# Mutating a minibinder against a sugar phosphate isomerase/epimerase

The target, a sugar phosphate isomerase/epimerase from Propionibacteriales: MVKLAFSKPTRDAEGQRLLFDRYQQAGYDGLQLKGNQYSPYLDDPARFQAEWGSDPAHVSSLITMNPLDEDGKERLRTLFRFAAAVGSERVVLCHDVPRVGLTDDDLADIARMMSGLGQEASDQGVRLSLHHHTNEPVMHRRDFDVFFDAVQDKAVSLTVDTGHLMKSEVLDIAGLIRDLAPVIDNVHLKDYEDGQFRLLGQGTVEFGDIIDALTTLDASATLCVDEESRAEIFEGMEVSQRFLEGRLVAR

The starting design, a 64-residue helical minibinder: MLTEEEAEELIDIMFDLYEKGIYFEEDNYELSKDFFRELFKFMKDTKNPELKWKFDLVVDLIFS

In silico complex, binder last:
């Protein structure tokens, strides 16, 4: 049973309403919300549920770019409490620092510090998942090895992003997924070509081999169409679901 | 230590660069993170919900 989420930035309340009203009909099991879709409600999860609905599918994951200094950690803890209150399964964290100048020891230190935060999230029934991103600290094979060797108690999982791997010129995306399968809890399906993220099937990412590799993931891992092309919301939903229809296999 | 006016100007600039495709240049990534950190510090104590929402939008477009 594969859970498939959808994630796309929205520029106003009308776009967010369309996103919430249409994703289930379009064939998605949940939404991974971007920051402006949930952050106005961080101190009032009941107001979020009153305005947008109490179905936890509406907020199956939260993605955030969040600092890891003391103020940033406190905001992240607020996200964990919000996620627990609304029934979200996961907080997907993007780093706030560039990769340039970091050593292997720096990566291991970040992994240990994030393990503490991941345990705090897990105590509330929420997974902390690292999203790698082009030019961020964990992007190429050695970075993944160093970071996840240093993660304590399996407290931090990995969200793999196929578009950022292609953009960063990782040649064997499917092989990376197989090797990291034990730590992957979420996969961003994202296409890419010529400096732009594209609708699934309209870029150069080789999804056939990637989808085969997805069969090695734990059954609890989720997939997410992280739609960051310039397509309109409904087009993004429909084209991506149509591309994946019949291509996804049972794990 | 940004003022509210400086924060709004920076957000508008980041949004305009995103719309023109310029901000996604890889060689500007460190600078974009510096802008993010300064805005994040400002937003901790702001009482301006519309500006905070604009900040969250530009972060969603650029960094997520």
């Amino acid at each position: 049973m594969v859970k498939l989420a959808f994630s796309k930035p929205t520029r106003d309340a009308e776009g967010q309403r369309l996103l919430f009203d249409r994703y289930q009909q379009a064939g998605y099991d949940g939404l991974q919300l971007k920051g402006n879709q949930y952050s106005p409600y961080l101190d009032d999860p009941a107001r979020f549920q009153a305005e947008w609905g109490s179905d936890p599918a509406h907020v199956s994951s939260l993605i955030t770019m969040n600092p890891l200094d003391e103020d940033g950690k406190e905001r992240l803890r607020t996200l964990f409490r919000f996620a627990a209150a609304v029934g979200s399964e996961r907080v997907v964290l993007c780093h706030d620092v560039p990769r340039v100048g970091l050593t292997d020891d720096d990566l291991a230190d970040i992994a240990r510090m994030m393990s503490g935060l991941g345990q705090e999230a897990s105590d509330q029934g929420v997974r902390l998942s690292l999203h790698h991103h082009t030019n961020e600290p964990v992007m190429h094979r050695r970075d993944f090895d160093v970071f996840f060797d240093a993660v304590q108690d399996k407290a931090v999982s990995l969200t793999v992003d196929t578009g950022h791997l292609m953009k960063s010129e990782v040649l064997d995306i499917a092989g990376l997924i197989r090797d990291l399968a034990p730590v992957i809890d979420n996969v961003h399906l994202k296409d890419y070509e010529d400096g732009q993220f594209r609708l699934l099937g309209q870029g150069t990412v080789e999804f056939g081999d990637i989808i085969d590799a997805l069969t090695t993931l734990d059954a609890s891992a989720t997939l997410c169409v992280d739609e960051e092309s310039r397509a309109e919301i409904f087009e993004g939903m429909e084209v991506s679901q149509r591309f994946l229809e019949g291509r996804l296999v049972a794990r | 230590m940004l003022t509210e006016e400086e924060a709004e100007e920076l957000i508008d600039i980041m949004f305009d660069l995103y719309e023109k495709g310029i901000y996604f240049e890889e060689d500007n990534y460190e600078l974009s993170k510096d802008f993010f950190r300064e805005l994040f510090k400002f937003m901790k104590d702001t009482k301006n919900p519309e500006l905070k929402w604009k900040f969250d939008l530009v972060v969603d477009l650029i960094f997520s």

The site is rich in loops, with charged target residues such as R11, K34, R75, D96 and E136 around nonpolar M65 and P67. All structures and outcomes here come from computation, not experiment.

Each variant is compared with the template, the best design so far, initially the starting one. Mutated positions always belong to the binder, and the residues they contact belong to the target.

## F36Y, W53R and D60N

What happens when helices 2 and 3 change together? F36 rests on target M65, P67 and D96, W53 on R11, D12 and N36, and D60 hydrogen-bonds to the G35 and N36 backbone.

Predicted binding is far weaker, and no reliable pose emerges. Arginine beside target R11 may be repelled, but the effects cannot be separated.

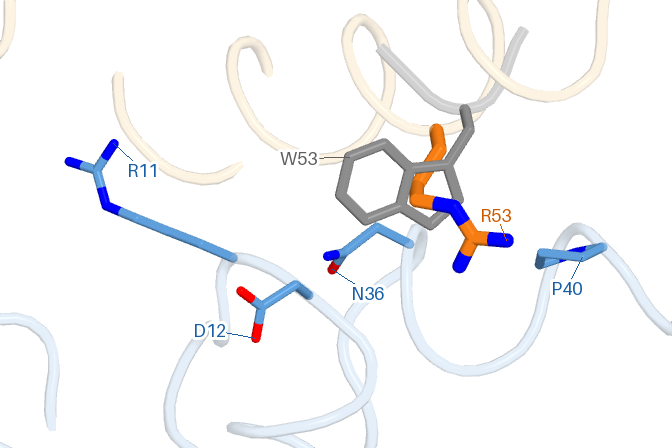
W53R is shown with the old side chain in gray, the new in orange, and target R11, D12, N36 and P40 in blue. Throughout, dashed lines are the polar contacts of just the one model drawn; the text follows the consensus of the predictions, so the two can differ.

## F15E, E19D and E26H

How does the interface respond to rearranged charges? In helix 1, F15 grazes target R11 and E19 forms a salt bridge with it. E26, in helix 2, brushes N135.

The variant scores far below the template. E15 and D19 both pair with R11 and H26 meets K167, but the binder shifts, and its Y29 and K33 lose contacts. That disturbance of helix 2 may outweigh the added salt bridge.

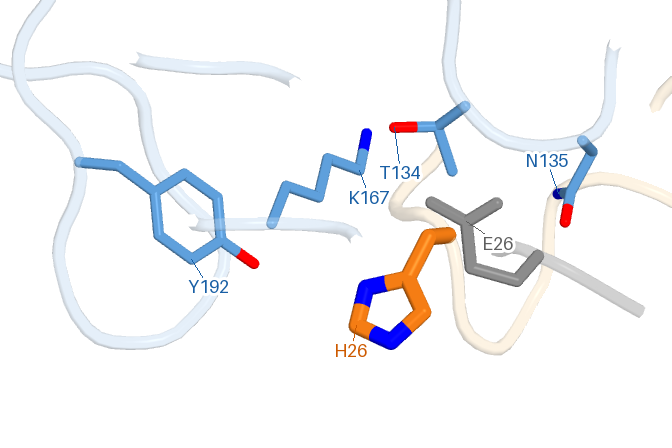
E26H is shown near target T134, N135, K167 and Y192.

## Y18F, E26R and D60E

What comes of dropping a hydroxyl, reversing a charge and lengthening an acid? Y18 bonds through its backbone to target R230, E26 skims N135, and D60 sits against K34 and G35.

The modelled interface deteriorates sharply, leaving the binder's placement uncertain. The longer E60 may fit poorly against the target backbone, though this is conjecture.

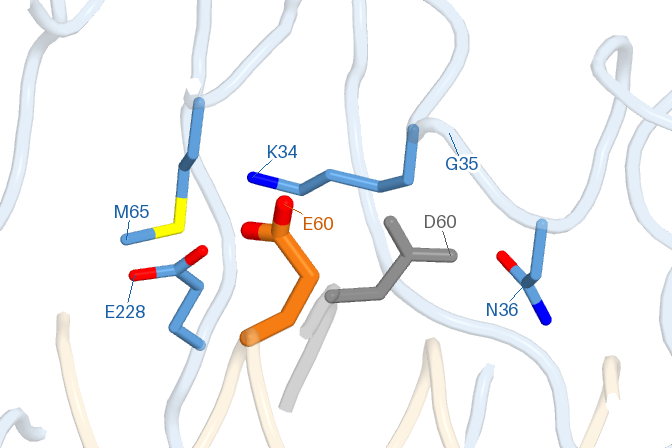
D60E is shown with target K34, G35, N36, M65 and E228.

## F15M, E19A and S64D

What if helix 1 gives up an acid and the C-terminus gains one? F15 and E19 face target R11, while S64 hydrogen-bonds to K34.

Predicted binding is about unchanged, and the template stays. M15 and A19 make little contact. D64 forms a salt bridge with K34 but lies near negatively charged E228. Gains and losses may cancel, or the R11 bridge may matter little.

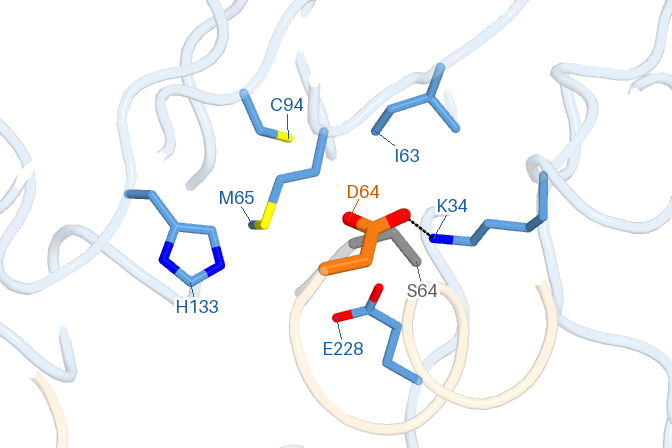
S64D is shown among target K34, I63, M65, C94, H133 and E228.

## E19D, L61K and F63G

How do a shorter acid and two replacements in helix 3 fare? E19 pairs with target R11, L61 leans on P9, and F63 lies against M65.

This variant underperforms badly in silico and finds no dependable pose. Losing two hydrophobic contacts is a plausible cause, and glycine may also loosen the helix.

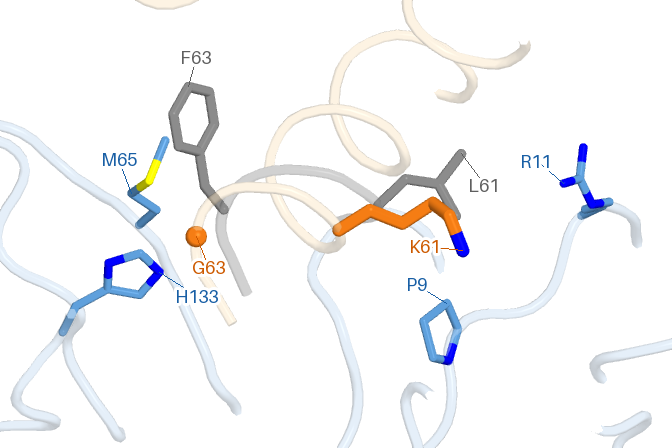
L61K and F63G are shown with target P9, R11, M65 and H133.

## D56E, D60S and S64E

What does redistributing the acids along helix 3 and the tail do? D56 hydrogen-bonds to target S39, D60 to the G35 and N36 backbone, and S64 to K34.

The modelled interaction gets stronger, and this variant becomes the template. E56 reaches R75 for a salt bridge. S60 keeps the backbone bonds and adds another to N36. E64 bonds to K34 and the backbone of G35 and M65, packing along I63 to M65. Binder W53 moves from R11 and D12 toward P40. The longer acids probably reach partners that shorter residues miss, although no mutation earns the credit alone.

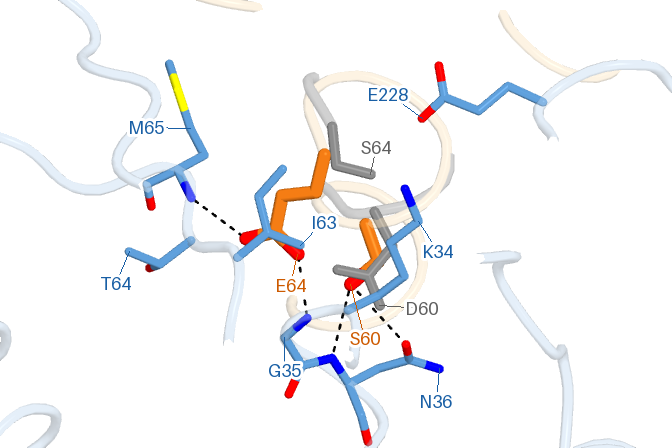
S64E and D60S are shown with target K34, G35, N36, I63, T64, M65 and E228.

## F36H, W53Y and V59T

How do more polar residues of related shape behave? F36 covers target M65, P67 and D96, W53 now lies on N36 and P40, and V59 touches M65.

The variant scores above the template and replaces it, carrying all three mutations forward. Y53 keeps the packing and adds a hydrogen bond to N36, while H36 and T59 touch M65. Elsewhere, binder F24 gains contacts with H164 and Y192. Tyrosine may suit a surface offering both a proline to cover and an amide to bond, but its share is not isolated.

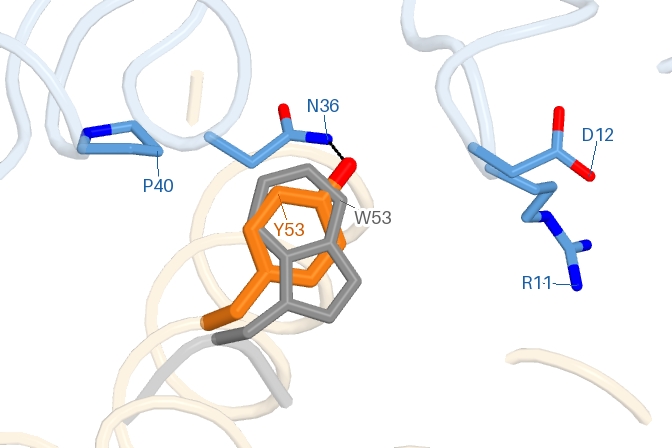
W53Y is shown beside target R11, D12, N36 and P40.

## E30M, S60L and E64F

What follows when three polar residues turn hydrophobic? E30, in helix 2, hardly reaches target N135, S60 bonds to N36, and E64 bonds to K34, G35 and M65.

Predicted binding is much weaker, with no trustworthy pose. Leucine and phenylalanine side chains cannot hydrogen-bond, so they probably leave polar target groups unsatisfied.

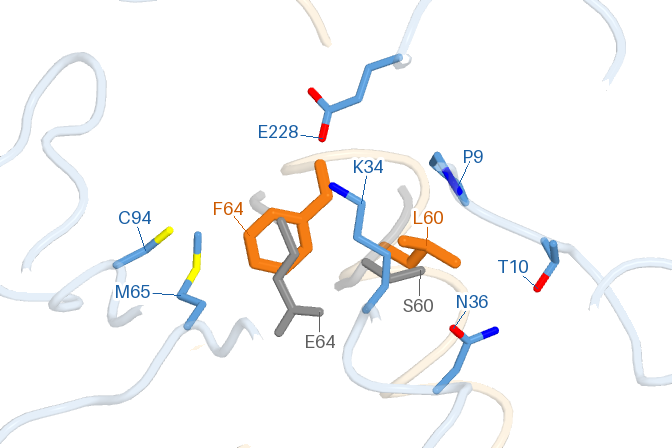
E64F and S60L are shown with target P9, T10, K34, N36, M65, C94 and E228.

## Y18N, K33G and E64Q

What is the effect of replacing a ring and neutralizing two charges? Y18 contacts target R230, K33 in helix 2 forms a salt bridge with E136, and E64 bonds to the G35 and M65 backbone.

The modelled interaction gets far weaker, and the pose is unresolved. Glycine removes the salt bridge and may destabilize the helix. Glutamine may accept backbone hydrogen bonds less well than glutamate.

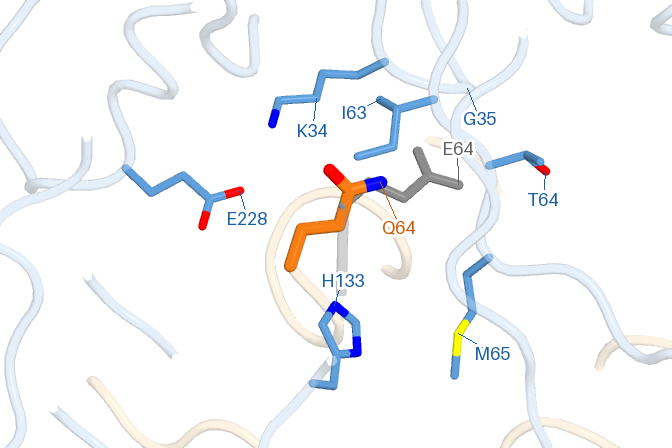
E64Q is shown near target K34, G35, I63, T64, M65, H133 and E228, with the variant laid onto the earlier design's pose.

## F24M, E26G and F63R

What happens with flexible side chains in place of two rings, plus a glycine? Loop residue F24 nestles among target H164, K167, Y192 and F197. E26 grazes N135, and F63 rests on M65.

The variant underperforms the template in silico. M24 retains only K167 and F197, and G26 makes no lasting contact. R63 still touches M65 and pairs with E136, against which binder K33 no longer packs. Methionine probably fills the aromatic patch less fully.

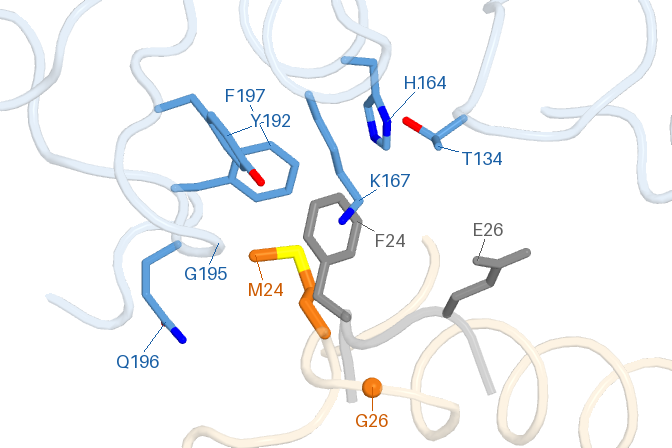
F24M and E26G are shown with target T134, H164, K167, Y192, G195, Q196 and F197.

## Y18F, F40Y and Y53L

How does the design respond to changes at three aromatic positions? Y18 lies on target R230, F40 in helix 2 spans P67, D71, G72 and R75, and Y53 contacts N36 and P40.

The modelled interface deteriorates greatly. F18 only skims R11 and R230, and L53 loses steady contact. Y40 bonds to D69 but keeps only P67 of its old partners. Binder F24 also loses most of its packing. The new bond apparently cannot offset these losses.

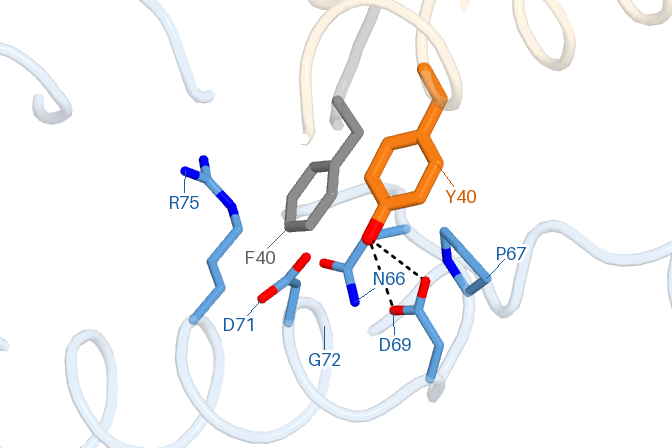
F40Y is shown with target N66, P67, D69, D71, G72 and R75.

## R37I, E56Y and E64Y

What if three charges give way to bulky neutral residues? R37, in helix 2, forms a salt bridge with target D96, E56 forms one with R75, and E64 lies along I63 to M65.

The result scores well below the template. Both tyrosines pack extensively and make hydrogen bonds, but I37 has no steady partner, and binder F24 loses H164, K167 and Y192. Added packing seems a poor substitute for those contacts and two salt bridges.

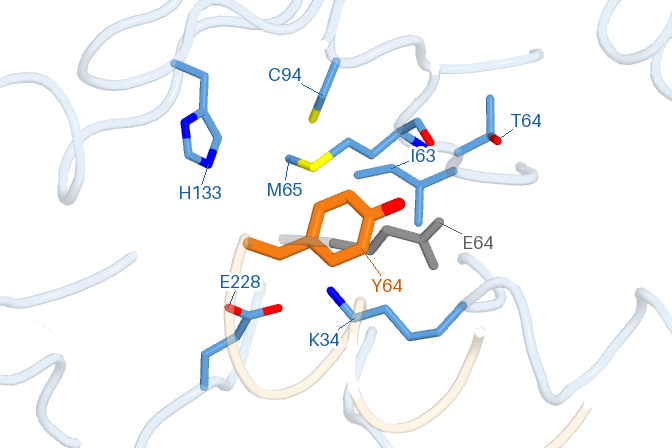
E64Y is shown among target K34, I63, T64, M65, C94, H133 and E228.

## F24V, R37P and F63L

How do two aliphatic residues and a proline fare? F24 occupies the patch around target Y192, R37 pairs with D96, and F63 contacts M65 and H133.

Predicted binding is far weaker, and the binder has no convincing placement. Proline probably disrupts helix 2 as well as removing a salt bridge, while valine offers less surface than phenylalanine.

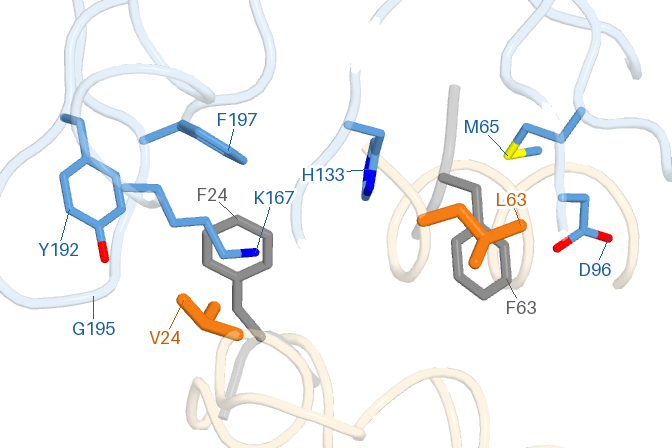
F24V and F63L are shown with target M65, D96, H133, K167, Y192, G195 and F197.

## H36Y, L57Y and E64N

What do two tyrosines and a terminal amide change? H36 touches target M65, L57 in helix 3 sits on R11 and N36, and E64 bonds to K34, G35 and M65.

The modelled interaction gets much weaker. The binder shifts: Y36 lacks steady contact, Y57 lies along P9 to R11, and N64 moves toward F197 and E228. Asparagine may be too short to preserve the terminal bonds, though either tyrosine could also drive the shift.

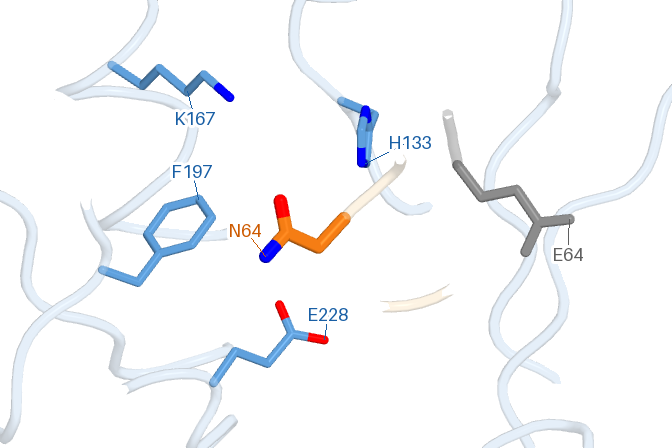
E64N is shown near target H133, K167, F197 and E228, with the old binder laid onto the new pose.

## K44R, Y53H and E64I

How does a new base, a new ring and a nonpolar terminus combine with this surface? K44, in helix 2, pairs with target D71, Y53 bonds to N36, and E64 bonds to the G35 and M65 backbone.

In silico, the variant underperforms by a wide margin. In a shifted pose, R44 pairs with D69, H53 only brushes N36 and P40, and I64 lands on F197 and E228. Losing hydrogen bonds at 53 and 64 may let the binder slide.

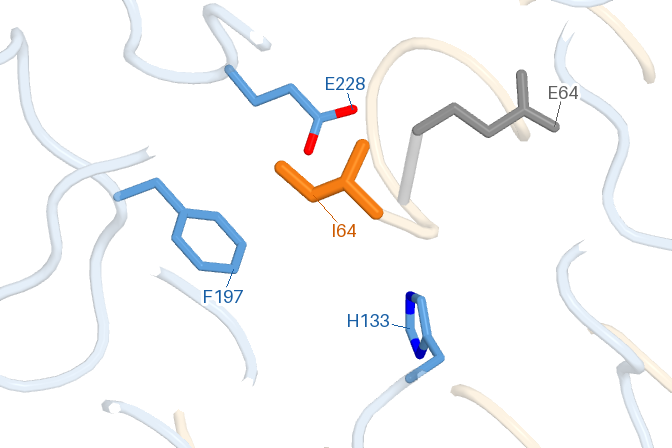
E64I is shown near target H133, F197 and E228, with the old binder laid onto the new pose.

## E30I, F40H and Y53I

What results from two isoleucines and a histidine? E30 skims target N135, F40 stretches from P67 to R75, and Y53 covers N36 and P40.

The modelled interface deteriorates. I30 packs against N135, but H40 keeps only P67, and I53 has no stable contact. The smaller residues at 40 and 53 probably cover too little surface.

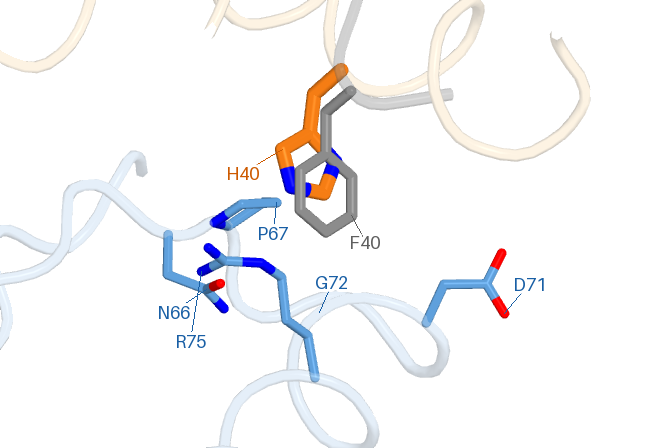
F40H is shown with target N66, P67, D71, G72 and R75.

## E19M, F40K and F63G

What happens when one acid and two phenylalanines are replaced? E19 pairs with target R11, F40 covers P67 and G72, and F63 rests on M65.

The variant scores far below the template. The binder adopts a different pose, with M19 on E228 and S229, K40 lacking steady contact, and G63 just grazing M65 and D96. Since E19A was tolerated in an earlier combination, the lost rings are the likelier cause.

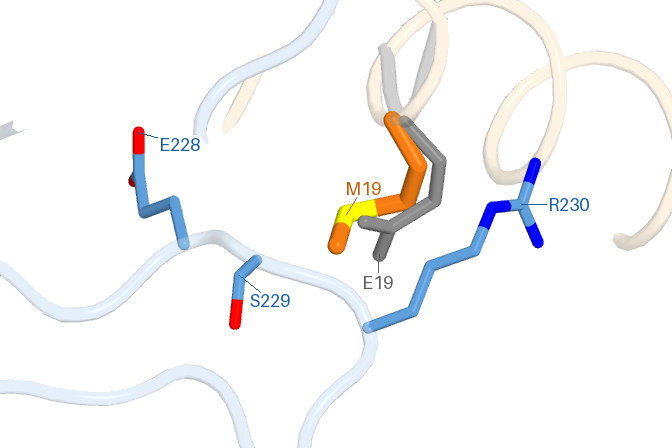
E19M is shown near target E228, S229 and R230, with the old binder laid onto the new pose.

## What this target wants from a binder

The best design carries F36H, W53Y, D56E, V59T, D60S and S64E: MLTEEEAEELIDIMFDLYEKGIYFEEDNYELSKDFHRELFKFMKDTKNPELKYKFELVTSLIFE

Its predicted binding is far stronger than the starting design's, and its interface is modelled with confidence.

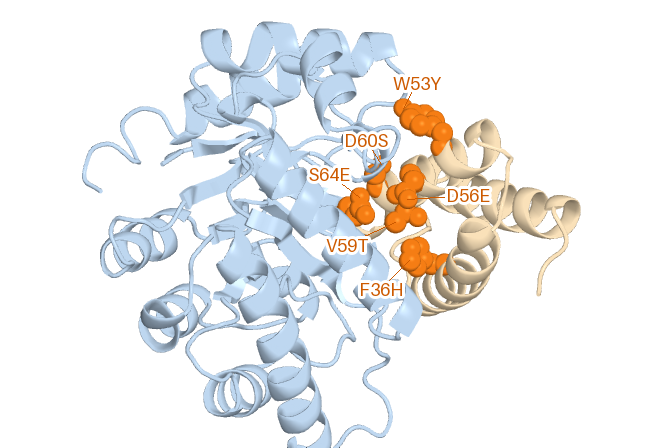
The final complex shows the target in pale blue, the binder in pale orange, and side chains that differ from the start as orange spheres.

Because mutations always came in threes, preferences at single positions are inferences. The predictions favor polar side chains of the right reach toward the binder's C-terminus: glutamate at 56 for target R75, a small serine at 60 beside N36, and glutamate at 64 for the G35 and M65 backbone.

They also favor aromatic rings, with phenylalanine at 24 against target Y192 and F197, at 40 over P67 and G72, and at 63 on M65, plus tyrosine at 53 for N36 and P40. Binder H36 and T59 add contact with M65. On helix 2, positive K33, R37 and K44 complement target E136, D96 and D71, while the salt bridge from binder E19 looks less essential.

The predictions argue against replacing those rings, putting glycine or proline into contacting helices, and placing hydrophobic residues at 60 or 64. A new contact is a poor trade when it costs established ones or shifts the binder.